# Editing a minibinder against a PIN domain protein

The target was a PIN domain-containing protein from Alphaproteobacteria.

Target sequence: MRCGVATSRPFFDTNVLVYLIASESARAQRSAAIMAAGGCVSVQVLNEFVSVTRRKQSLDWDAVEAWLDLFRSDLTVVPMTSETQARATAIARRRQINIYDATILAAAEQAGCDVVFTEDLQHGQVIGGLTIRNPFLDP

Its binding site was largely helical, spanning the target's L20 to A37 and A66 to L75, with nonpolar side chains alongside the charged R30 and D74. A 70-residue minibinder faced it mainly through its second and fourth helices.

Starting binder: MTIEEIKKLSDEELVEYLFFLIAIAIDFRNSDGADEVYEEIKEVLKVIEEKYPPKSVRILKKILKLQLSR

Predicted starting complex, target first:
């Protein structure tokens, strides 16, 4: 039972996580603000976080592991199953979007999310039960 | 910001202000201005602890710790 607190169930795309560690403070602030109530990520998002932060941010493994520990312990990590993949291909075909964006949508649906925070899809678009939000468009 | 201005911030604005101060603290890490920034961070955290559920405060503190350790 909710005690007068309205909650949504957001899903976070990779850049939301990556900006937490970037020196550009406006995006880091925004990422922290939207993540404060918790939410969902997928295994794909976590793997992409590792790839980006290791290559482009030169983050050492101890730091990467510390961030991953936070994400795994305080967010819901959506498993990637054959059903997730099948749904992703159906979305990619229907919406004419790349498979990686479609997989984010499939994982968000699987987790029962209502919002996907991402820069890669049209802000304000509604796909299935998901509202697409780009949290970095306006200060 | 004054304490009254801090208390009037929306929940989202309050978190954004906190992490803005964290970014400044990182820049001032080895300077004389750092103590003033750290004190204001403490004041903002007190307001956050009053407004946010314990889980959210835990998440924000973990993010803060990781950002400051880099």
């Amino acid at each position: 039972m909710r005690c007068g607190v309205a909650t949504s169930r957001p899903f976070f795309d990779t850049n939301v996580l990556v900006y937490l560690i970037a020196s550009e403070s406006a995006r880091a602030q925004r990422s922290a603000a939207i993540m404060a109530a918790g939410g969902c990520v997928s295994v794909q998002v976590l793997n992409e976080f590792v790839s980006v932060t290791r290559r482009k941010q030169s983050l050492d493994w101890d730091a990467v592991e510390a961030w991953l520990d936070l994400f795994r312990s305080d967010l819901t990590v959506v498993p990637m199953t054959s059903e997730t993949q099948a749904r992703a291909t159906a979305i990619a075909r229907r919406r004419q979007i790349n498979i990686y964006d479609a997989t984010i949508l499939a994982a968000a649906e699987q987790a029962g999310c209502d919002v996907v925070f991402t820069e890669d899809l049209q802000h304000g678009q509604v796909i299935g039960g998901l509202t697409i939000r780009n949290p970095f468009l306006d200060p | 910001m004054t304490i009254e201005e801090i208390k009037k911030l929306s929940d989202e604005e309050l978190v954004e202000y906190l992490f803005f101060l964290i970014a400044i603290a990182i820049d001032f890490r080895n300077s004389d201005g750092a103590d003033e920034v750290y004190e204001e961070i403490k004041e903002v955290l007190k307001v956050i602890e009053e407004k946010y559920p314990p889980k959210s405060v835990r998440i924000l503190k973990k993010i803060l710790k990781l950002q400051l350790s880099r």

All structures and outcomes here were computed, and none was confirmed by experiment. Each candidate carried one edit to the reference, the best design up to that point.

## L to S at position 66

This candidate was predicted to be a far worse binder than the reference. The binder's L66, on helix 4, had rested against the target's A66, W67 and L70. With serine, no reliable bound arrangement emerged, probably because a small polar side chain could not cover that nonpolar patch.

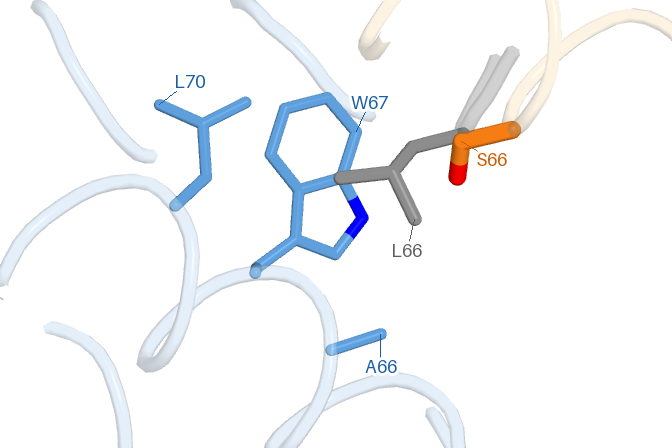
L to S at position 66, overlaid on the earlier design's pose near the target's A66, W67 and L70, with the old side chain gray, the new one orange and target residues blue. Only one of the repeated predictions is pictured each time, with dashes for its possible hydrogen bonds; the discussion ignores those that don't recur across predictions.

## F to Y at position 20

Compared with the reference, this edit produced roughly equivalent predicted binding. On helix 2, both rings only grazed the target's Q29, so the added hydroxyl apparently had little to act on.

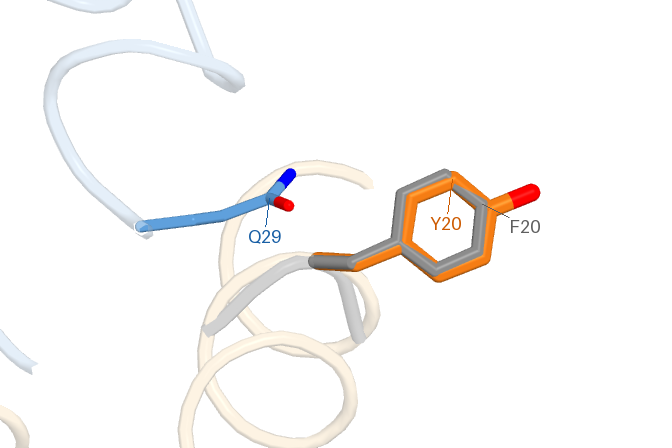
F to Y at position 20, beside the target's Q29.

## I to F at position 59

The modelled grip on the target tightened. Isoleucine, on helix 4, had touched the target's A36 and D74; phenylalanine kept D74 and reached M35, L70 and L75 in place of A36. The larger ring probably filled this nonpolar hollow better, outweighing losses that included the salt bridge from the binder's R58 to the target's D74. This candidate became the reference.

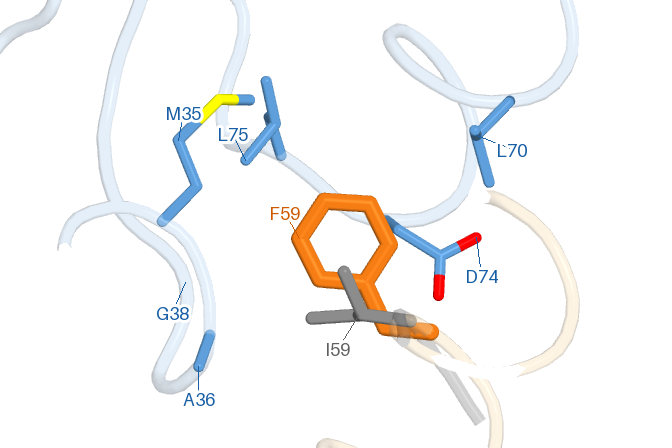
I to F at position 59, among the target's M35, A36, L70, D74 and L75.

## E to K at position 16

This candidate was a worse binder than the reference in the prediction. Glutamate, on helix 2, had touched the target's A33 and R30 and formed a salt bridge with the latter. Lysine met Q29 and A33 but lost R30, plausibly because like charges repel.

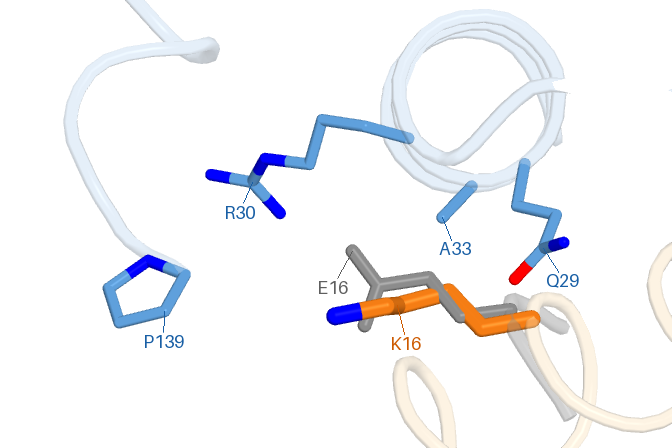
E to K at position 16, near the target's Q29, R30 and A33.

## Q to K at position 67

The edit produced tighter predicted binding. Glutamine, on helix 4, had hydrogen-bonded to the target's L20 backbone and touched S23 and W67. Lysine gave up S23, kept the others and added a bond to the A22 backbone, whose carbonyl would suit its charged tip. The binder's F59 also picked up the target's A36. This candidate became the reference.

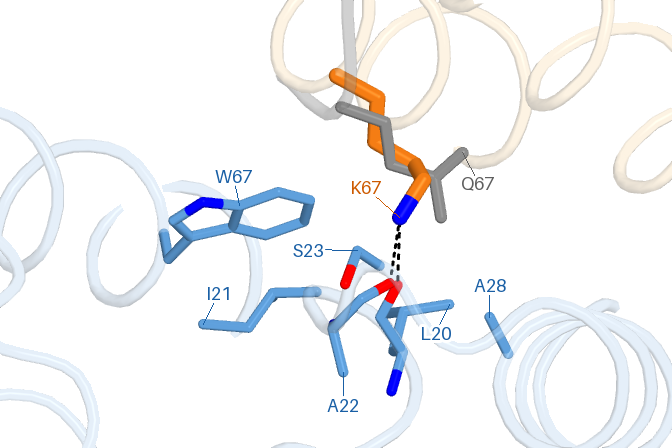
Q to K at position 67, with the target's L20, A22, S23 and W67.

## R to Y at position 70

The computed grip stayed about the same. The binder's terminal R70 had initially bonded to the backbone of the target's I21 and A22, but had no stable partner in this reference. Tyrosine found the target's A63, apparently too modest a contact to matter, and was not kept.

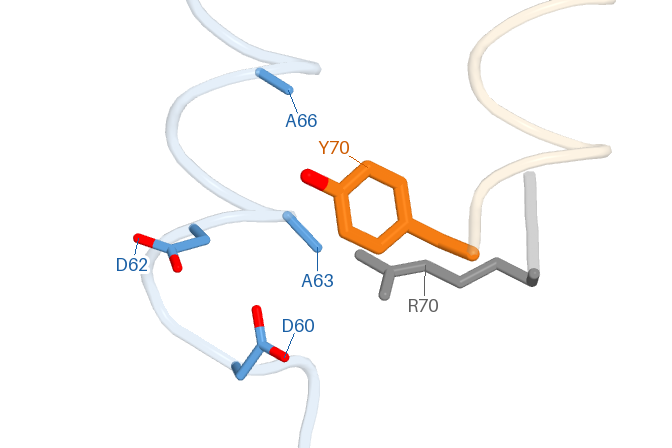
R to Y at position 70, near the target's D60, D62, A63 and A66.

## F to W at position 59

This candidate was predicted to bind far worse than the reference. Tryptophan reached the target's L20 and hydrogen-bonded to the A32 backbone, but lost L75. Meanwhile, the binder's V15 lost the target's A32 and A33, and its E12 lost A33. The bulkier ring may have disturbed the seating of helix 2.

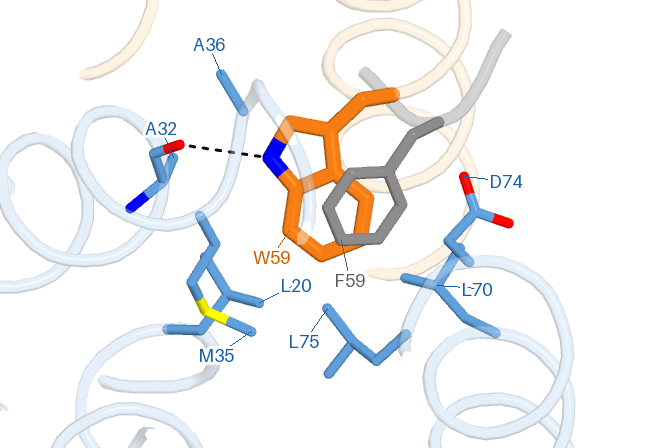
F to W at position 59, among the target's L20, A32, M35, A36, L70, D74 and L75.

## I to V at position 22

Against the reference, the edit gave tighter modelled binding. Neither side chain at this helix 2 position consistently met the target, and the only contact change was that the binder's F59 lost the target's A36. The contacts did not explain the gain. This candidate became the reference.

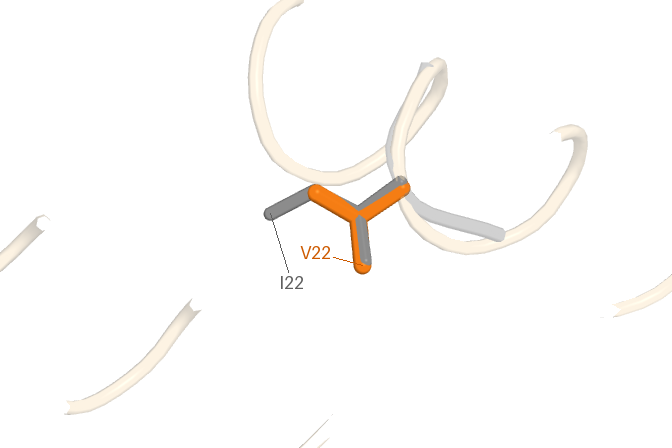
I to V at position 22, with no target residue close enough to draw.

## F to Y at position 20, on the V22 reference

The predicted grip neither tightened nor loosened appreciably. The binder's F20 now lay against the target's Q29, and tyrosine did the same, its hydroxyl finding no partner.

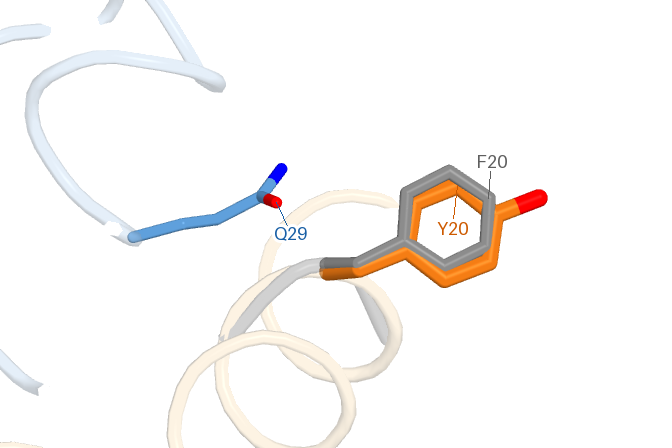
F to Y at position 20, against the target's Q29.

## E to M at position 16

This candidate was computed to be about as good a binder as the reference. Methionine gave up the salt bridge but still lay along the target's Q29, R30 and A33, while the binder's E12 lost A33. A long, flexible side chain touching R30 could apparently stand in for the charge pair. The reference kept glutamate.

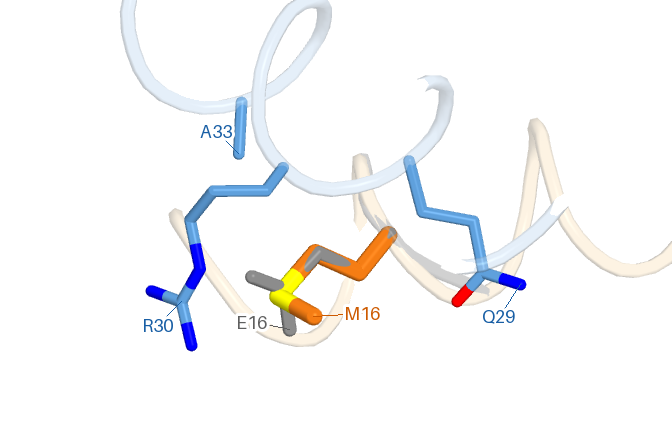
E to M at position 16, alongside the target's Q29, R30 and A33.

## S to Q at position 56

The edit produced looser predicted binding. Serine, on helix 4, had hydrogen-bonded to the target's A36 backbone. Glutamine touched A36 and A37 and moved the bond to A37, while the binder's E12 lost the target's A33. The shorter side chain probably suited this close approach better.

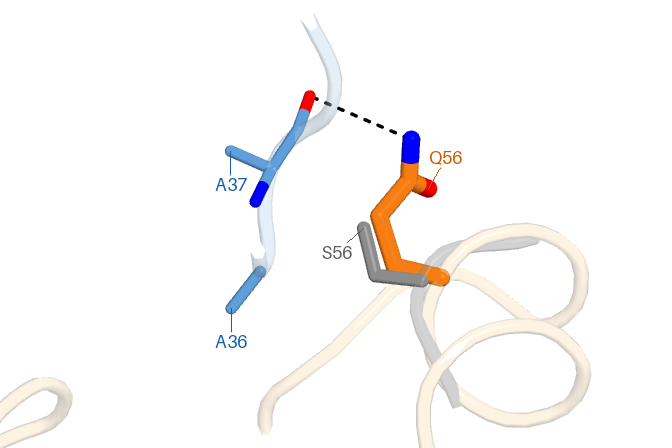
S to Q at position 56, beside the target's A36 and A37.

## K to L at position 67

The modelled grip loosened. Leucine touched the target's I21 and W67, but its side chain could not replace lysine's hydrogen bonds to the L20 and A22 backbone. Since glutamine had also bonded there, the position seemed to need a donor.

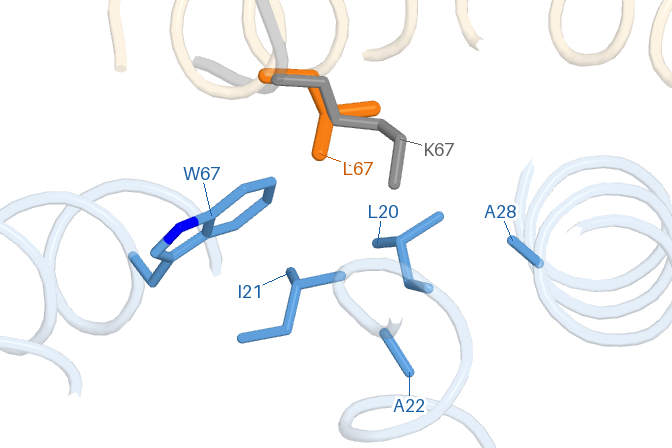
K to L at position 67, with the target's L20, I21, A22 and W67.

## A to G at position 23

This candidate roughly matched the reference as a predicted binder. Alanine, on helix 2, had only brushed the target's S25, and glycine made no lasting contact. The methyl group apparently contributed little.

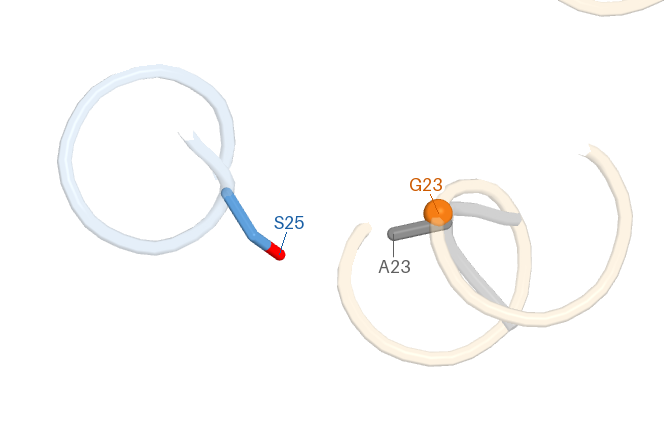
A to G at position 23, near the target's S25.

## F to M at position 20

The edit left computed binding about level with the reference. Methionine met the target's Q29 as phenylalanine had, suggesting that an aromatic ring was unnecessary.

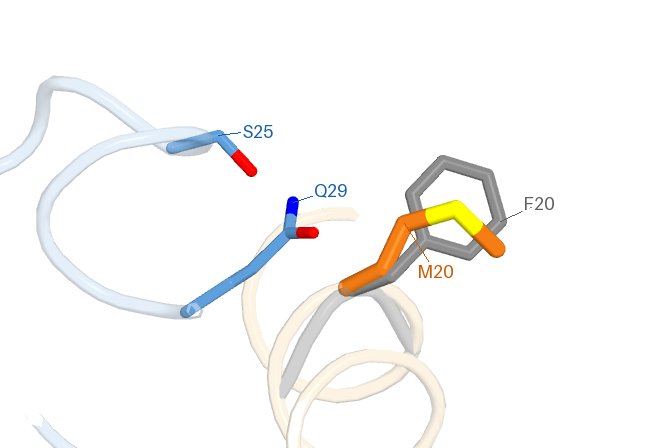
F to M at position 20, near the target's S25 and Q29.

## E to L at position 16

The predicted grip on the target weakened. Leucine kept the target's Q29 and A33 but lost R30 altogether, and the binder's E12 lost A33. Glutamate and methionine had both touched R30, whereas lysine and leucine had not, so contact with it seemed more important than negative charge itself.

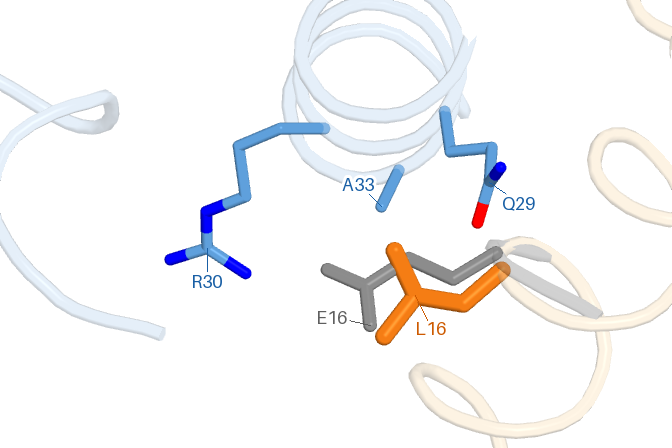
E to L at position 16, near the target's Q29, R30 and A33.

## F to A at position 20

This candidate was expected to bind about as well as the reference. Even alanine still touched the target's Q29, so side-chain size seemed to matter little here.

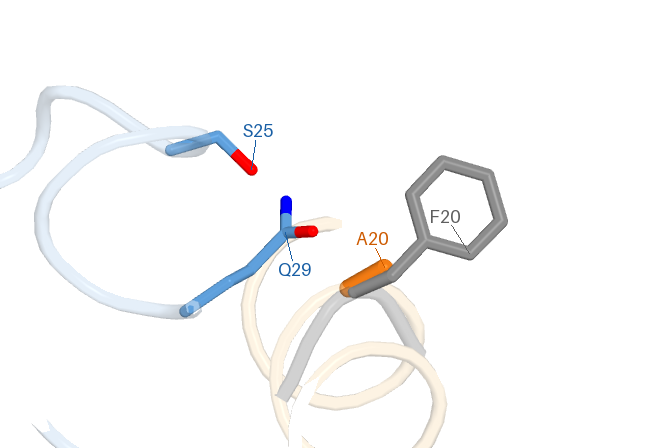
F to A at position 20, near the target's S25 and Q29.

## L to V at position 66

Compared with the reference, the edit produced much looser predicted binding. Valine retained the target's W67 but lost A66 and L70. Taken with the serine result, this suggested that being nonpolar was not enough: the position also needed leucine's reach.

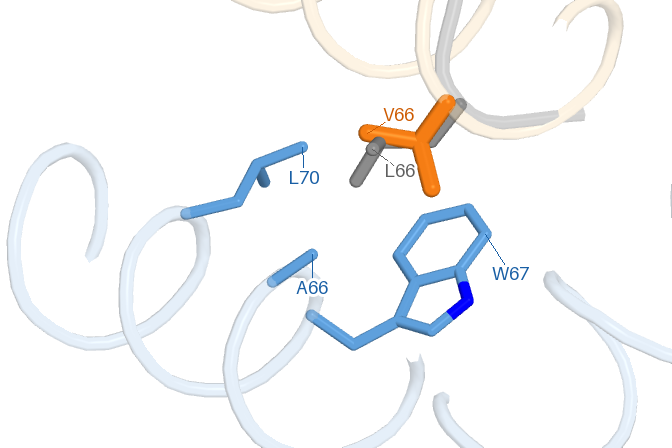
L to V at position 66, facing the target's A66, W67 and L70.

## The resulting design

The best design carried I to F at position 59, Q to K at position 67 and I to V at position 22. It was predicted to bind far better than the starting binder, with a confidently modelled interface.

Final binder: MTIEEIKKLSDEELVEYLFFLVAIAIDFRNSDGADEVYEEIKEVLKVIEEKYPPKSVRFLKKILKLKLSR

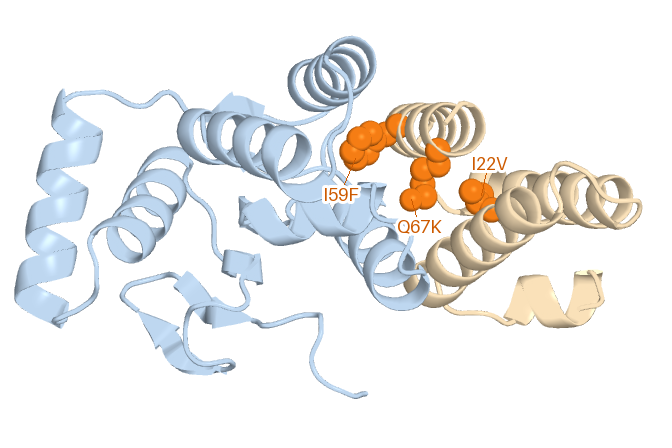
The whole final complex, with the target pale blue, the binder pale orange and side chains that differ from the start as orange spheres.

## What this target wants from a binder

The predictions favored a close nonpolar fit along binder helix 4: leucine at 66 across the target's A66, W67 and L70, and phenylalanine at 59 against M35, L70 and L75. They also favored hydrogen bonds to the target's backbone, from lysine at 67 to L20 and A22, and from a short serine at 56 to A36.

On binder helix 2, they favored glutamate or methionine at 16, reaching the target's R30, and valine at 22 for reasons that remained unclear. Binder positions 20, 23 and 70 tolerated the edits tried. The choices to avoid, by these predictions, were serine or valine at 66 and tryptophan at 59 above all, followed by leucine at 67, glutamine at 56, and lysine or leucine at 16.